# Mutating a minibinder against a PadR family regulator

The target was a PadR family transcriptional regulator from a Gemmatimonadota bacterium.

Target sequence: MEKVGEFELLVLLAILRQEEEPYANRVREDLEENAGRRVTRGALYRTLDRLAKKGLLEWELEPSSVPERGGHPMRRLLVTEEGVAAASASREVLLRYFEALGPIGPA

Starting binder: SGELKRRVEEAIEEAERFIEENPGMPEEDRRILEDNIAHLKYFQKQVEEIEATAGGEPRGQELIEHYRNLLRQAIEEVKEVIEKVRAL

The predicted pose of the binder on its target:
Amino acid sequence: MEKVGEFELLVLLAILRQEEEPYANRVREDLEENAGRRVTRGALYRTLDRLAKKGLLEWELEPSSVPERGGHPMRRLLVTEEGVAAASASREVLLRYFEALGPIGPA
Amino acid sequence: SGELKRRVEEAIEEAERFIEENPGMPEEDRRILEDNIAHLKYFQKQVEEIEATAGGEPRGQELIEHYRNLLRQAIEEVKEVIEKVRAL
Repeated sequence: MEKVGEFELLVLLAILRQEEEPYANRVREDLEENAGRRVTRGALYRTLDRLAKKGLLEWELEPSSVPERGGHPMRRLLVTEEGVAAASASREVLLRYFEALGPIGPA
Repeated sequence: SGELKRRVEEAIEEAERFIEENPGMPEEDRRILEDNIAHLKYFQKQVEEIEATAGGEPRGQELIEHYRNLLRQAIEEVKEVIEKVRAL
């Protein structure tokens, strides 16, 4: 099983959060809005390439929805079964270590 | 062709020079420029590796064009950040 770093884990999880439009631009927006991570396009695409090389992610190029305006193909992203397993393993380790923080604040 | 590679090299040099000449720029903008320098180098390396191993194949050409588009976007982002900082 491939190991994932903290940012790689966030990227895999951000992809899994996209229900209908698992595209890199939506992942970038999600990371900024929900994880407070301002991510350049280059950092994301390099990470996507690393995840794909590890077998944790697949992607295919799709035509832009507005090709007449010079739109570029988009990467449609899919987390593999191995990617889900790696993310789940990391989550379980982290949850165990988070116990040191004690109870989560008031609901 | 070598025109995009020349533009990549020029963007890297311009970004590096701008960082050196503007040590007081916002840290976020400096990081974006530094990230884009690294990404220009990475994407150009990908183009060159695919050209050497799969450049004669349709899938290889599709990947080359994908990375070339990422190079063009990175060049544009360098220009945008420099213009933003100059306007401050």

All structures and binding effects described here were computed rather than measured, and may be mistaken.

Candidate 1. The mutation p.Asn69Phe, in helix 3 of the starting binder, raised predicted affinity. Asn69 had made a hydrogen bond to target His72, whereas the phenylalanine packed against that residue. A broad aromatic face probably suited the histidine ring better than a small amide did. Binder Ile32 also gained a contact with target Arg38, and this design became the current lead.

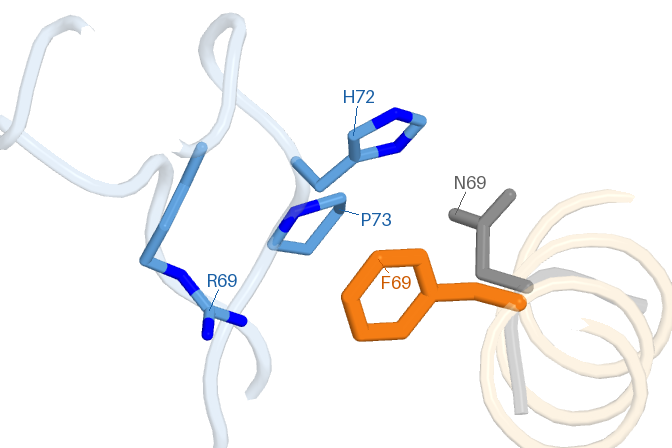
The site of p.Asn69Phe, with the old side chain in gray, the new one in orange, and target Arg69, His72 and Pro73 in blue. Each close-up shows one of several predicted models, with close polar atoms joined by dashes; the text counts only contacts that most of the models share.

Candidate 2. With p.Asp35Glu in helix 2, the modelled interaction got much stronger. The aspartate had only grazed target Thr40, but glutamate both hydrogen-bonded to it and rested against it. The charge was unchanged, so the extra methylene group may have let the carboxylate reach the threonine more comfortably. The current lead now carried Glu35 and Phe69.

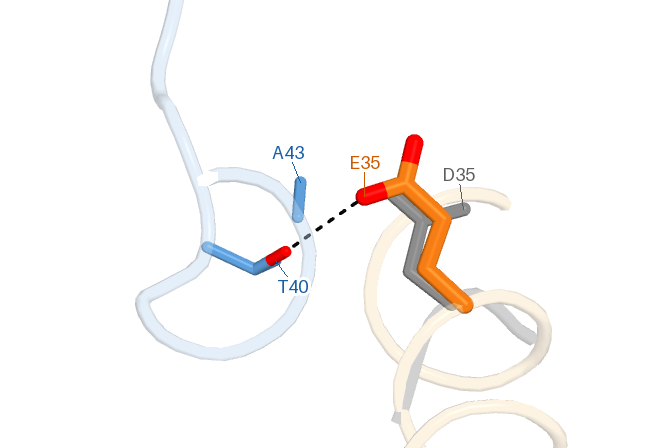
The mutation p.Asp35Glu beside target Thr40 and Ala43.

Candidate 3. Combining p.Phe43Asn in helix 2 with p.Arg59Gln in helix 3 left predicted affinity far lower. In the current lead, Phe43 lay across target Gly42, Tyr45 and Arg46, while binder Arg59 only brushed target Glu60. The variant could not be placed reliably on the target, so its contacts were unknown. Losing the aromatic ring was a plausible cause, although the two effects were not separated. Neither mutation was kept.

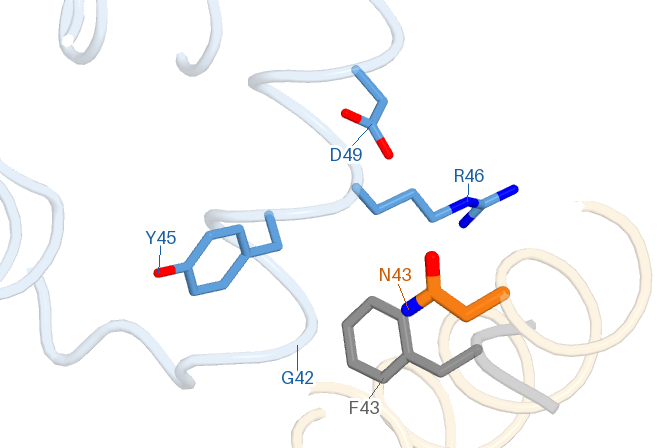
The site of p.Phe43Asn with target Gly42, Tyr45, Arg46 and Asp49.

Candidate 4. After p.Glu62Gln in helix 3, predicted affinity was essentially unchanged. Glutamate and glutamine both leaned on target Leu61. The two are similar in length and shape, which suggested that this contact depended little on charge. The current lead retained Glu62.

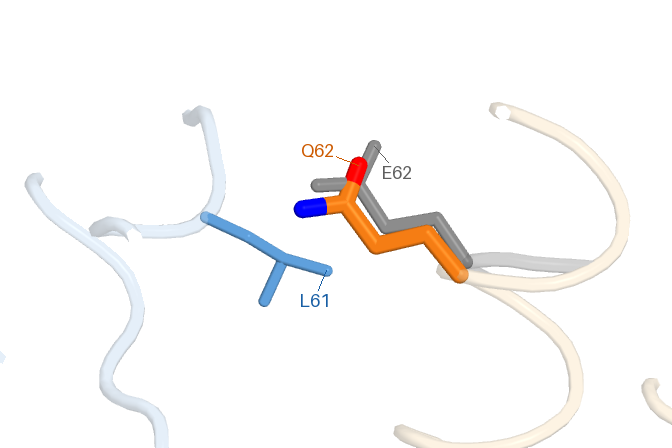
The mutation p.Glu62Gln next to target Leu61.

Candidate 5. Two helix 2 mutations, p.His39Leu and p.Phe43Trp, greatly weakened the modelled interaction. Binder His39 had hydrogen-bonded to target Thr40, Arg46 and the backbone of Ala43, and it shared the surface around target Gly42 with binder Phe43. No dependable binding arrangement emerged for the variant. A leucine side chain cannot form those hydrogen bonds, and tryptophan may have been too bulky, so either could have been responsible. The pair was dropped.

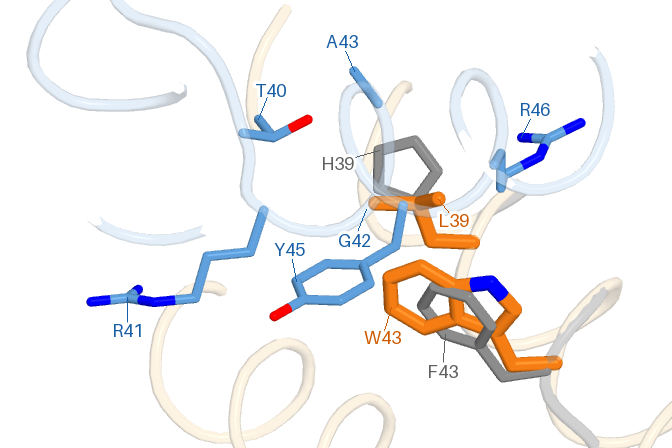
The p.His39Leu and p.Phe43Trp variant laid onto the earlier design's pose, with target Thr40, Gly42, Ala43, Tyr45 and Arg46.

Candidate 6. With p.Arg31Gln in helix 2 and p.Phe69Leu in helix 3, predicted affinity fell sharply. Binder Arg31 had hydrogen-bonded to the backbone of target Arg38, despite sitting near the like charge of target Arg37; glutamine made no lasting contact. Leu69 scarcely reached target His72. Binder Glu28 gained a salt bridge to target Arg38, but binder Ile32 came away from target Thr40. Either mutation could have caused the decline, and the current lead stood.

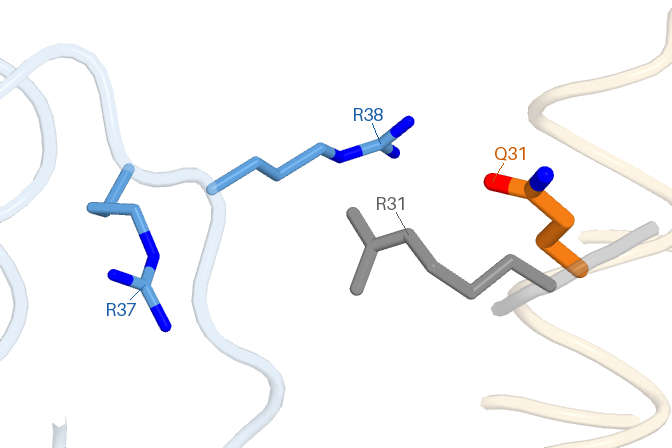
The site of p.Arg31Gln with target Arg37 and Arg38.

Candidate 7. The helix 3 mutation p.Leu70Val made the modelled interaction much weaker. Valine still touched target Tyr45, as leucine had, but the binder shifted. Its Glu28, Tyr42 and Phe43 found new contacts with target Arg38, Lys53 and Asp49, respectively, while the hydrogen bonds from binder Arg31 to target Arg38 and binder His39 to target Thr40 disappeared. The shorter, beta-branched side chain may have reached the tyrosine only at a cost to the wider fit. Leu70 stayed.

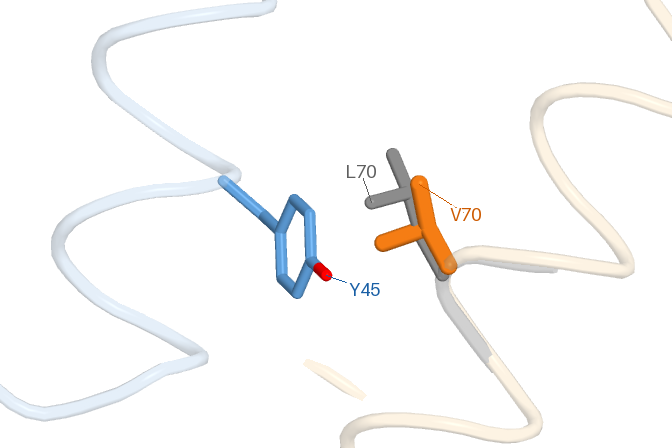
The mutation p.Leu70Val beside target Tyr45, with the old binder laid onto the new pose.

Candidate 8. Pairing p.Ala38Ile in helix 2 with p.Glu77Tyr in helix 3 gave far lower predicted affinity. Binder Ala38 had only skimmed target Arg46, whereas binder Glu77 held target Arg41 through a salt bridge and a hydrogen bond to its backbone. The variant's position on the target was too uncertain to interpret. Loss of the charge pair, crowding by isoleucine or both might have been to blame, and neither mutation went forward.

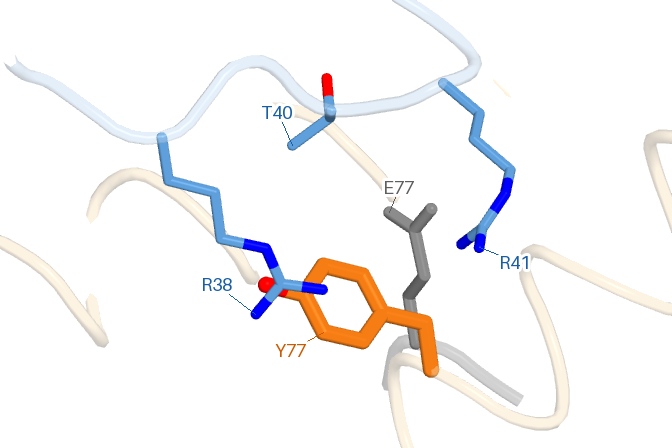
The site of p.Glu77Tyr, with the variant laid onto the earlier design's pose, near target Arg38, Thr40 and Arg41.

Candidate 9. When p.Phe43Asn in helix 2 was joined by p.Arg72Gln in helix 3, the modelled interaction got far weaker. Asn43 kept none of the ring's packing against target Gly42, Tyr45 and Arg46. Binder His39 also lost hydrogen bonds to target Thr40 and Ala43, and binder Arg31 lost its bond to target Arg38. Binder position 72 had no consistent target contact before or after, so the missing phenylalanine was the likelier cause, as in candidate 3. Both mutations were discarded.

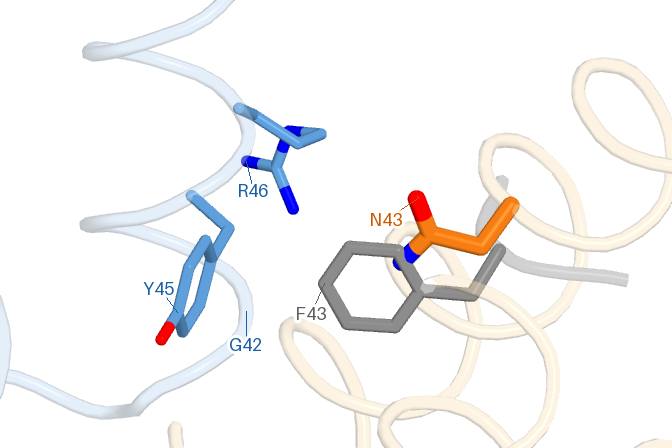
The mutation p.Phe43Asn facing target Gly42, Tyr45 and Arg46.

Candidate 10. Together, p.Phe69Ile and p.Arg72Leu in helix 3 lowered predicted affinity greatly. Binder Phe69 had rested on target His72, while binder Arg72 had no stable partner on the target. The variant yielded no trustworthy complex. Isoleucine may have been a poor substitute for a flat ring, though an effect of the leucine could not be excluded. The current lead was unchanged.

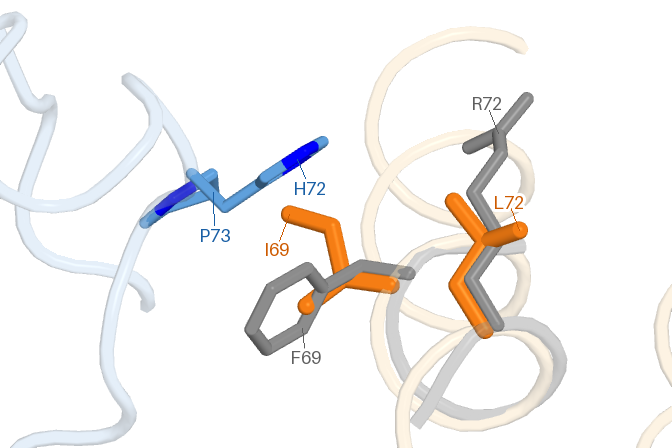
The p.Phe69Ile and p.Arg72Leu variant laid onto the earlier design's pose, with target His72 and Pro73.

Candidate 11. Introducing p.Asn36Glu into helix 2 left the modelled interaction much weaker. Asparagine had hardly met target Thr40, and glutamate formed a hydrogen bond to it, but neighboring binder Glu35 lost its own bond to that threonine. Binder Arg31 also let go of target Arg38, which gained a salt bridge with binder Glu77. The adjacent glutamates may have repelled each other or competed for one partner, so that a new bond merely displaced a useful one. Asn36 was retained.

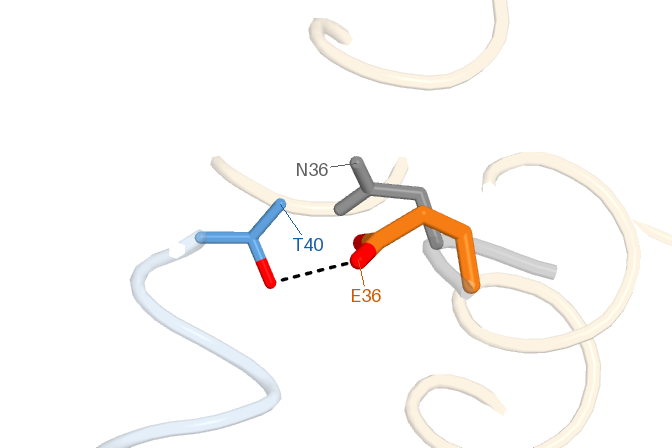
The mutation p.Asn36Glu next to target Thr40.

Candidate 12. Following p.Glu77Leu in helix 3, predicted affinity was far lower. The salt bridge and backbone hydrogen bond with target Arg41 gave way to simple packing against target Thr40. Binder Arg31 and Ile32 both lost their hold on target Arg38 as well. This single mutation suggested that a nonpolar contact could not replace an acid facing the arginine, in line with candidate 8. The current lead kept Glu77.

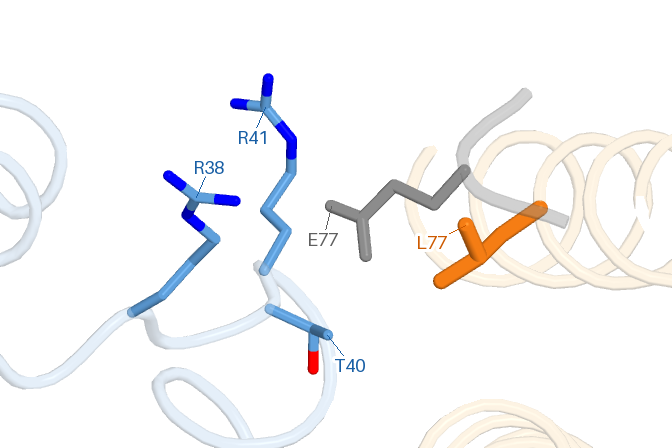
The site of p.Glu77Leu with target Arg38, Thr40 and Arg41.

Candidate 13. The combination of p.Phe43Ser in helix 2 and p.Leu70Tyr in helix 3 severely weakened the modelled interaction. Both original side chains had pressed against target Tyr45, and the variant had no reliable placement. Shrinking one while enlarging the other probably spoiled the hydrophobic fit around the tyrosine, though their separate effects were unknown. The pair was set aside.

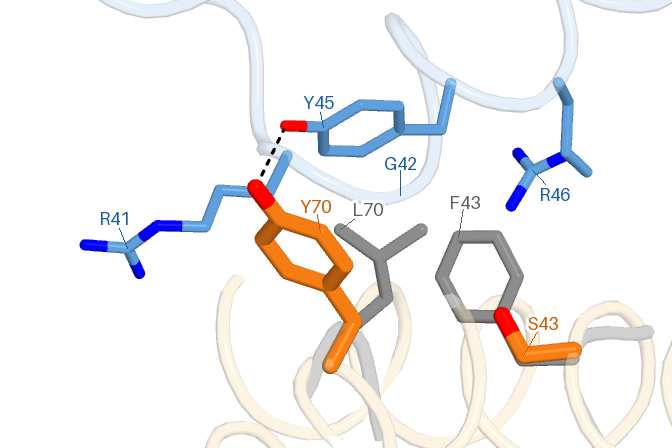
The mutations p.Leu70Tyr and p.Phe43Ser with target Arg41, Gly42, Tyr45 and Arg46.

Candidate 14. On its own, p.Phe69Val in helix 3 brought a large drop in predicted affinity. Valine still contacted target His72, but binder Arg31 and Ile32 parted from target Arg38. Touching the histidine was apparently not enough, and a small branched side chain probably covered it less well than a ring. Phe69 remained in the current lead.

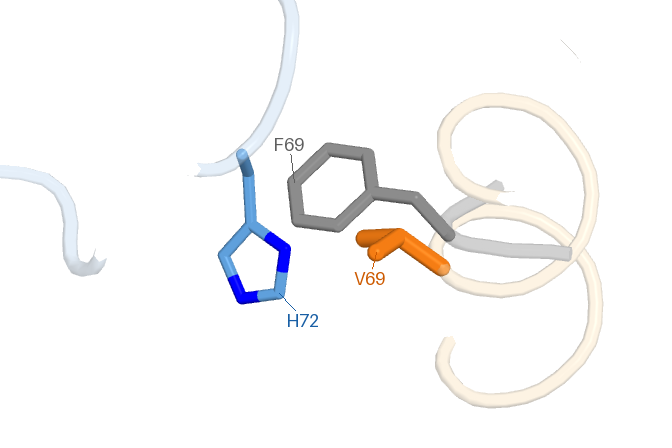
The mutation p.Phe69Val beside target His72.

Candidate 15. With the reversion p.Glu35Asp in helix 2 and p.Leu70Gly in helix 3, the modelled interaction became far weaker. Here aspartate kept the hydrogen bond and packing with target Thr40 and added a salt bridge to target Arg46, while glycine lost contact with target Tyr45. Binder Glu28 replaced binder Arg31 and Ile32 as the partner of target Arg38, and binder Leu63 reached target Leu61. Glycine removes packing and tends to destabilize helices, but aspartate had also been the poorer residue in candidate 2, so both may have contributed. Neither was adopted.

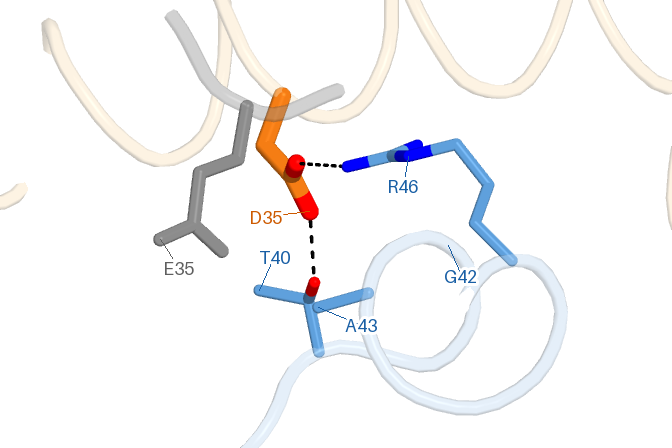
The site of p.Glu35Asp with target Thr40, Gly42, Ala43 and Arg46.

Candidate 16. The mutation p.Phe69Ser in helix 3 gave much lower predicted affinity. It removed the ring that lay against target His72, and no credible bound arrangement was found. Alongside the other replacements at this position, the result pointed to a preference for a large aromatic surface. Serine was rejected.

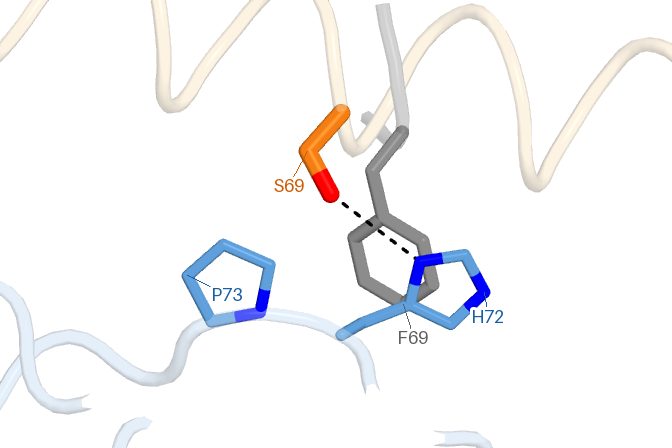
The site of p.Phe69Ser with target His72 and Pro73.

Candidate 17. After p.Ala38Tyr in helix 2, the modelled interaction was much weaker. Tyrosine lay against target Arg46, which alanine had only just reached. However, binder His39 lost its hydrogen bonds to target Thr40 and Arg46, and binder Phe43 no longer touched that arginine. The added bulk seemed to disturb better contacts made by its neighbors, as isoleucine might have done in candidate 8. Ala38 was kept.

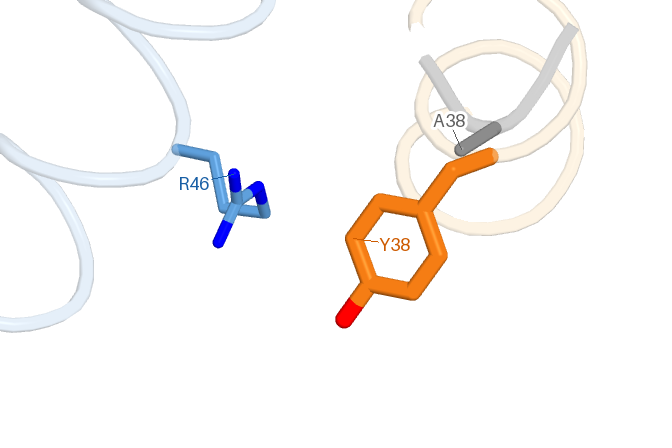
The mutation p.Ala38Tyr next to target Arg46.

Candidate 18. Two helix 2 mutations, p.Ile32Val and p.His39Asn, gave higher predicted affinity. Valine stayed against target Thr40 but no longer reached target Arg38. Asparagine preserved the hydrogen bonds to target Thr40, Arg46 and the Ala43 backbone, while its packing narrowed to target Gly42. Binder Glu35 gained a hydrogen bond to the backbone of target Thr40, and binder Arg31 was no longer close to target Arg37. The smaller side chains may have let the helix settle better, though neither could be credited alone. Both entered the current lead.

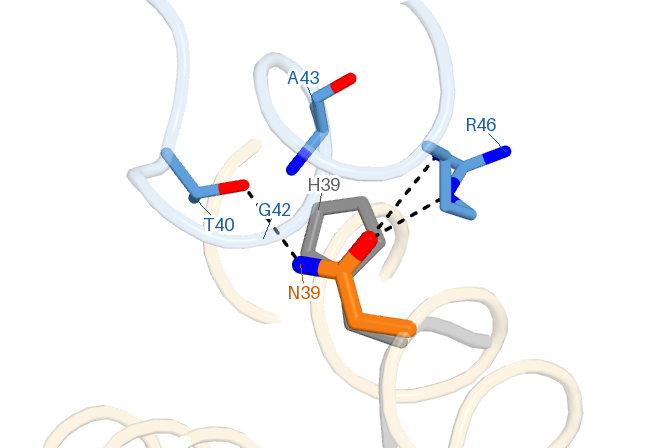
The site of p.His39Asn with target Thr40, Gly42, Ala43 and Arg46.

The best design overall was candidate 18, carrying p.Ile32Val, p.Asp35Glu, p.His39Asn and p.Asn69Phe. Its predicted affinity was far higher than that of the starting binder, and its interface was modelled with confidence.

Final binder: SGELKRRVEEAIEEAERFIEENPGMPEEDRRVLEENIANLKYFQKQVEEIEATAGGEPRGQELIEHYRFLLRQAIEEVKEVIEKVRAL

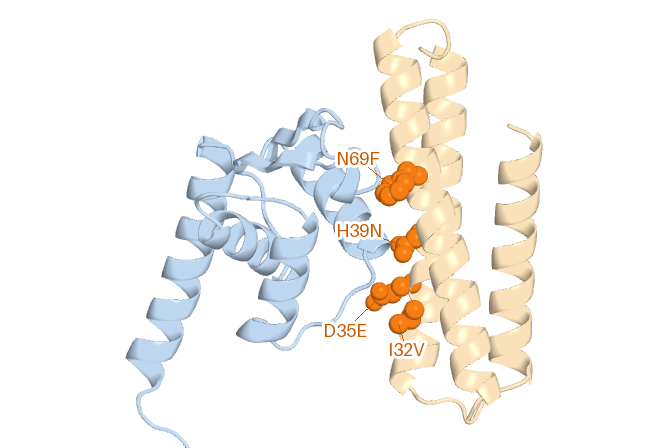
The whole final complex, with the target in pale blue, the binder in pale orange, and side chains that differ from the start as orange spheres.

On binder helix 2, the predictions favored polar side chains around target Thr40: glutamate at 35, and at 39 a residue able to hydrogen-bond to that threonine, target Arg46 and the Ala43 backbone. Asn39 did best, in company with Val32. They also favored binder Phe43 and Leu70 as hydrophobic partners for target Tyr45, an aromatic ring at binder position 69 against target His72, and an acid at binder position 77 opposite target Arg41. Binder Tyr42, Leu63, His66 and Tyr67 extended the interface over target Asp49, Trp59 and Arg75, but were never varied.

The predictions disfavored smaller side chains at binder positions 69 and 70, bulk at 38, a second glutamate at 36 and loss of the charge at 77. Every candidate that replaced Phe43 also fared poorly, although each carried another mutation. The charge at binder position 62 mattered little. Overall, the predictions favored new contacts that left the hydrogen bonds around target Thr40 and the packing around target Tyr45 intact.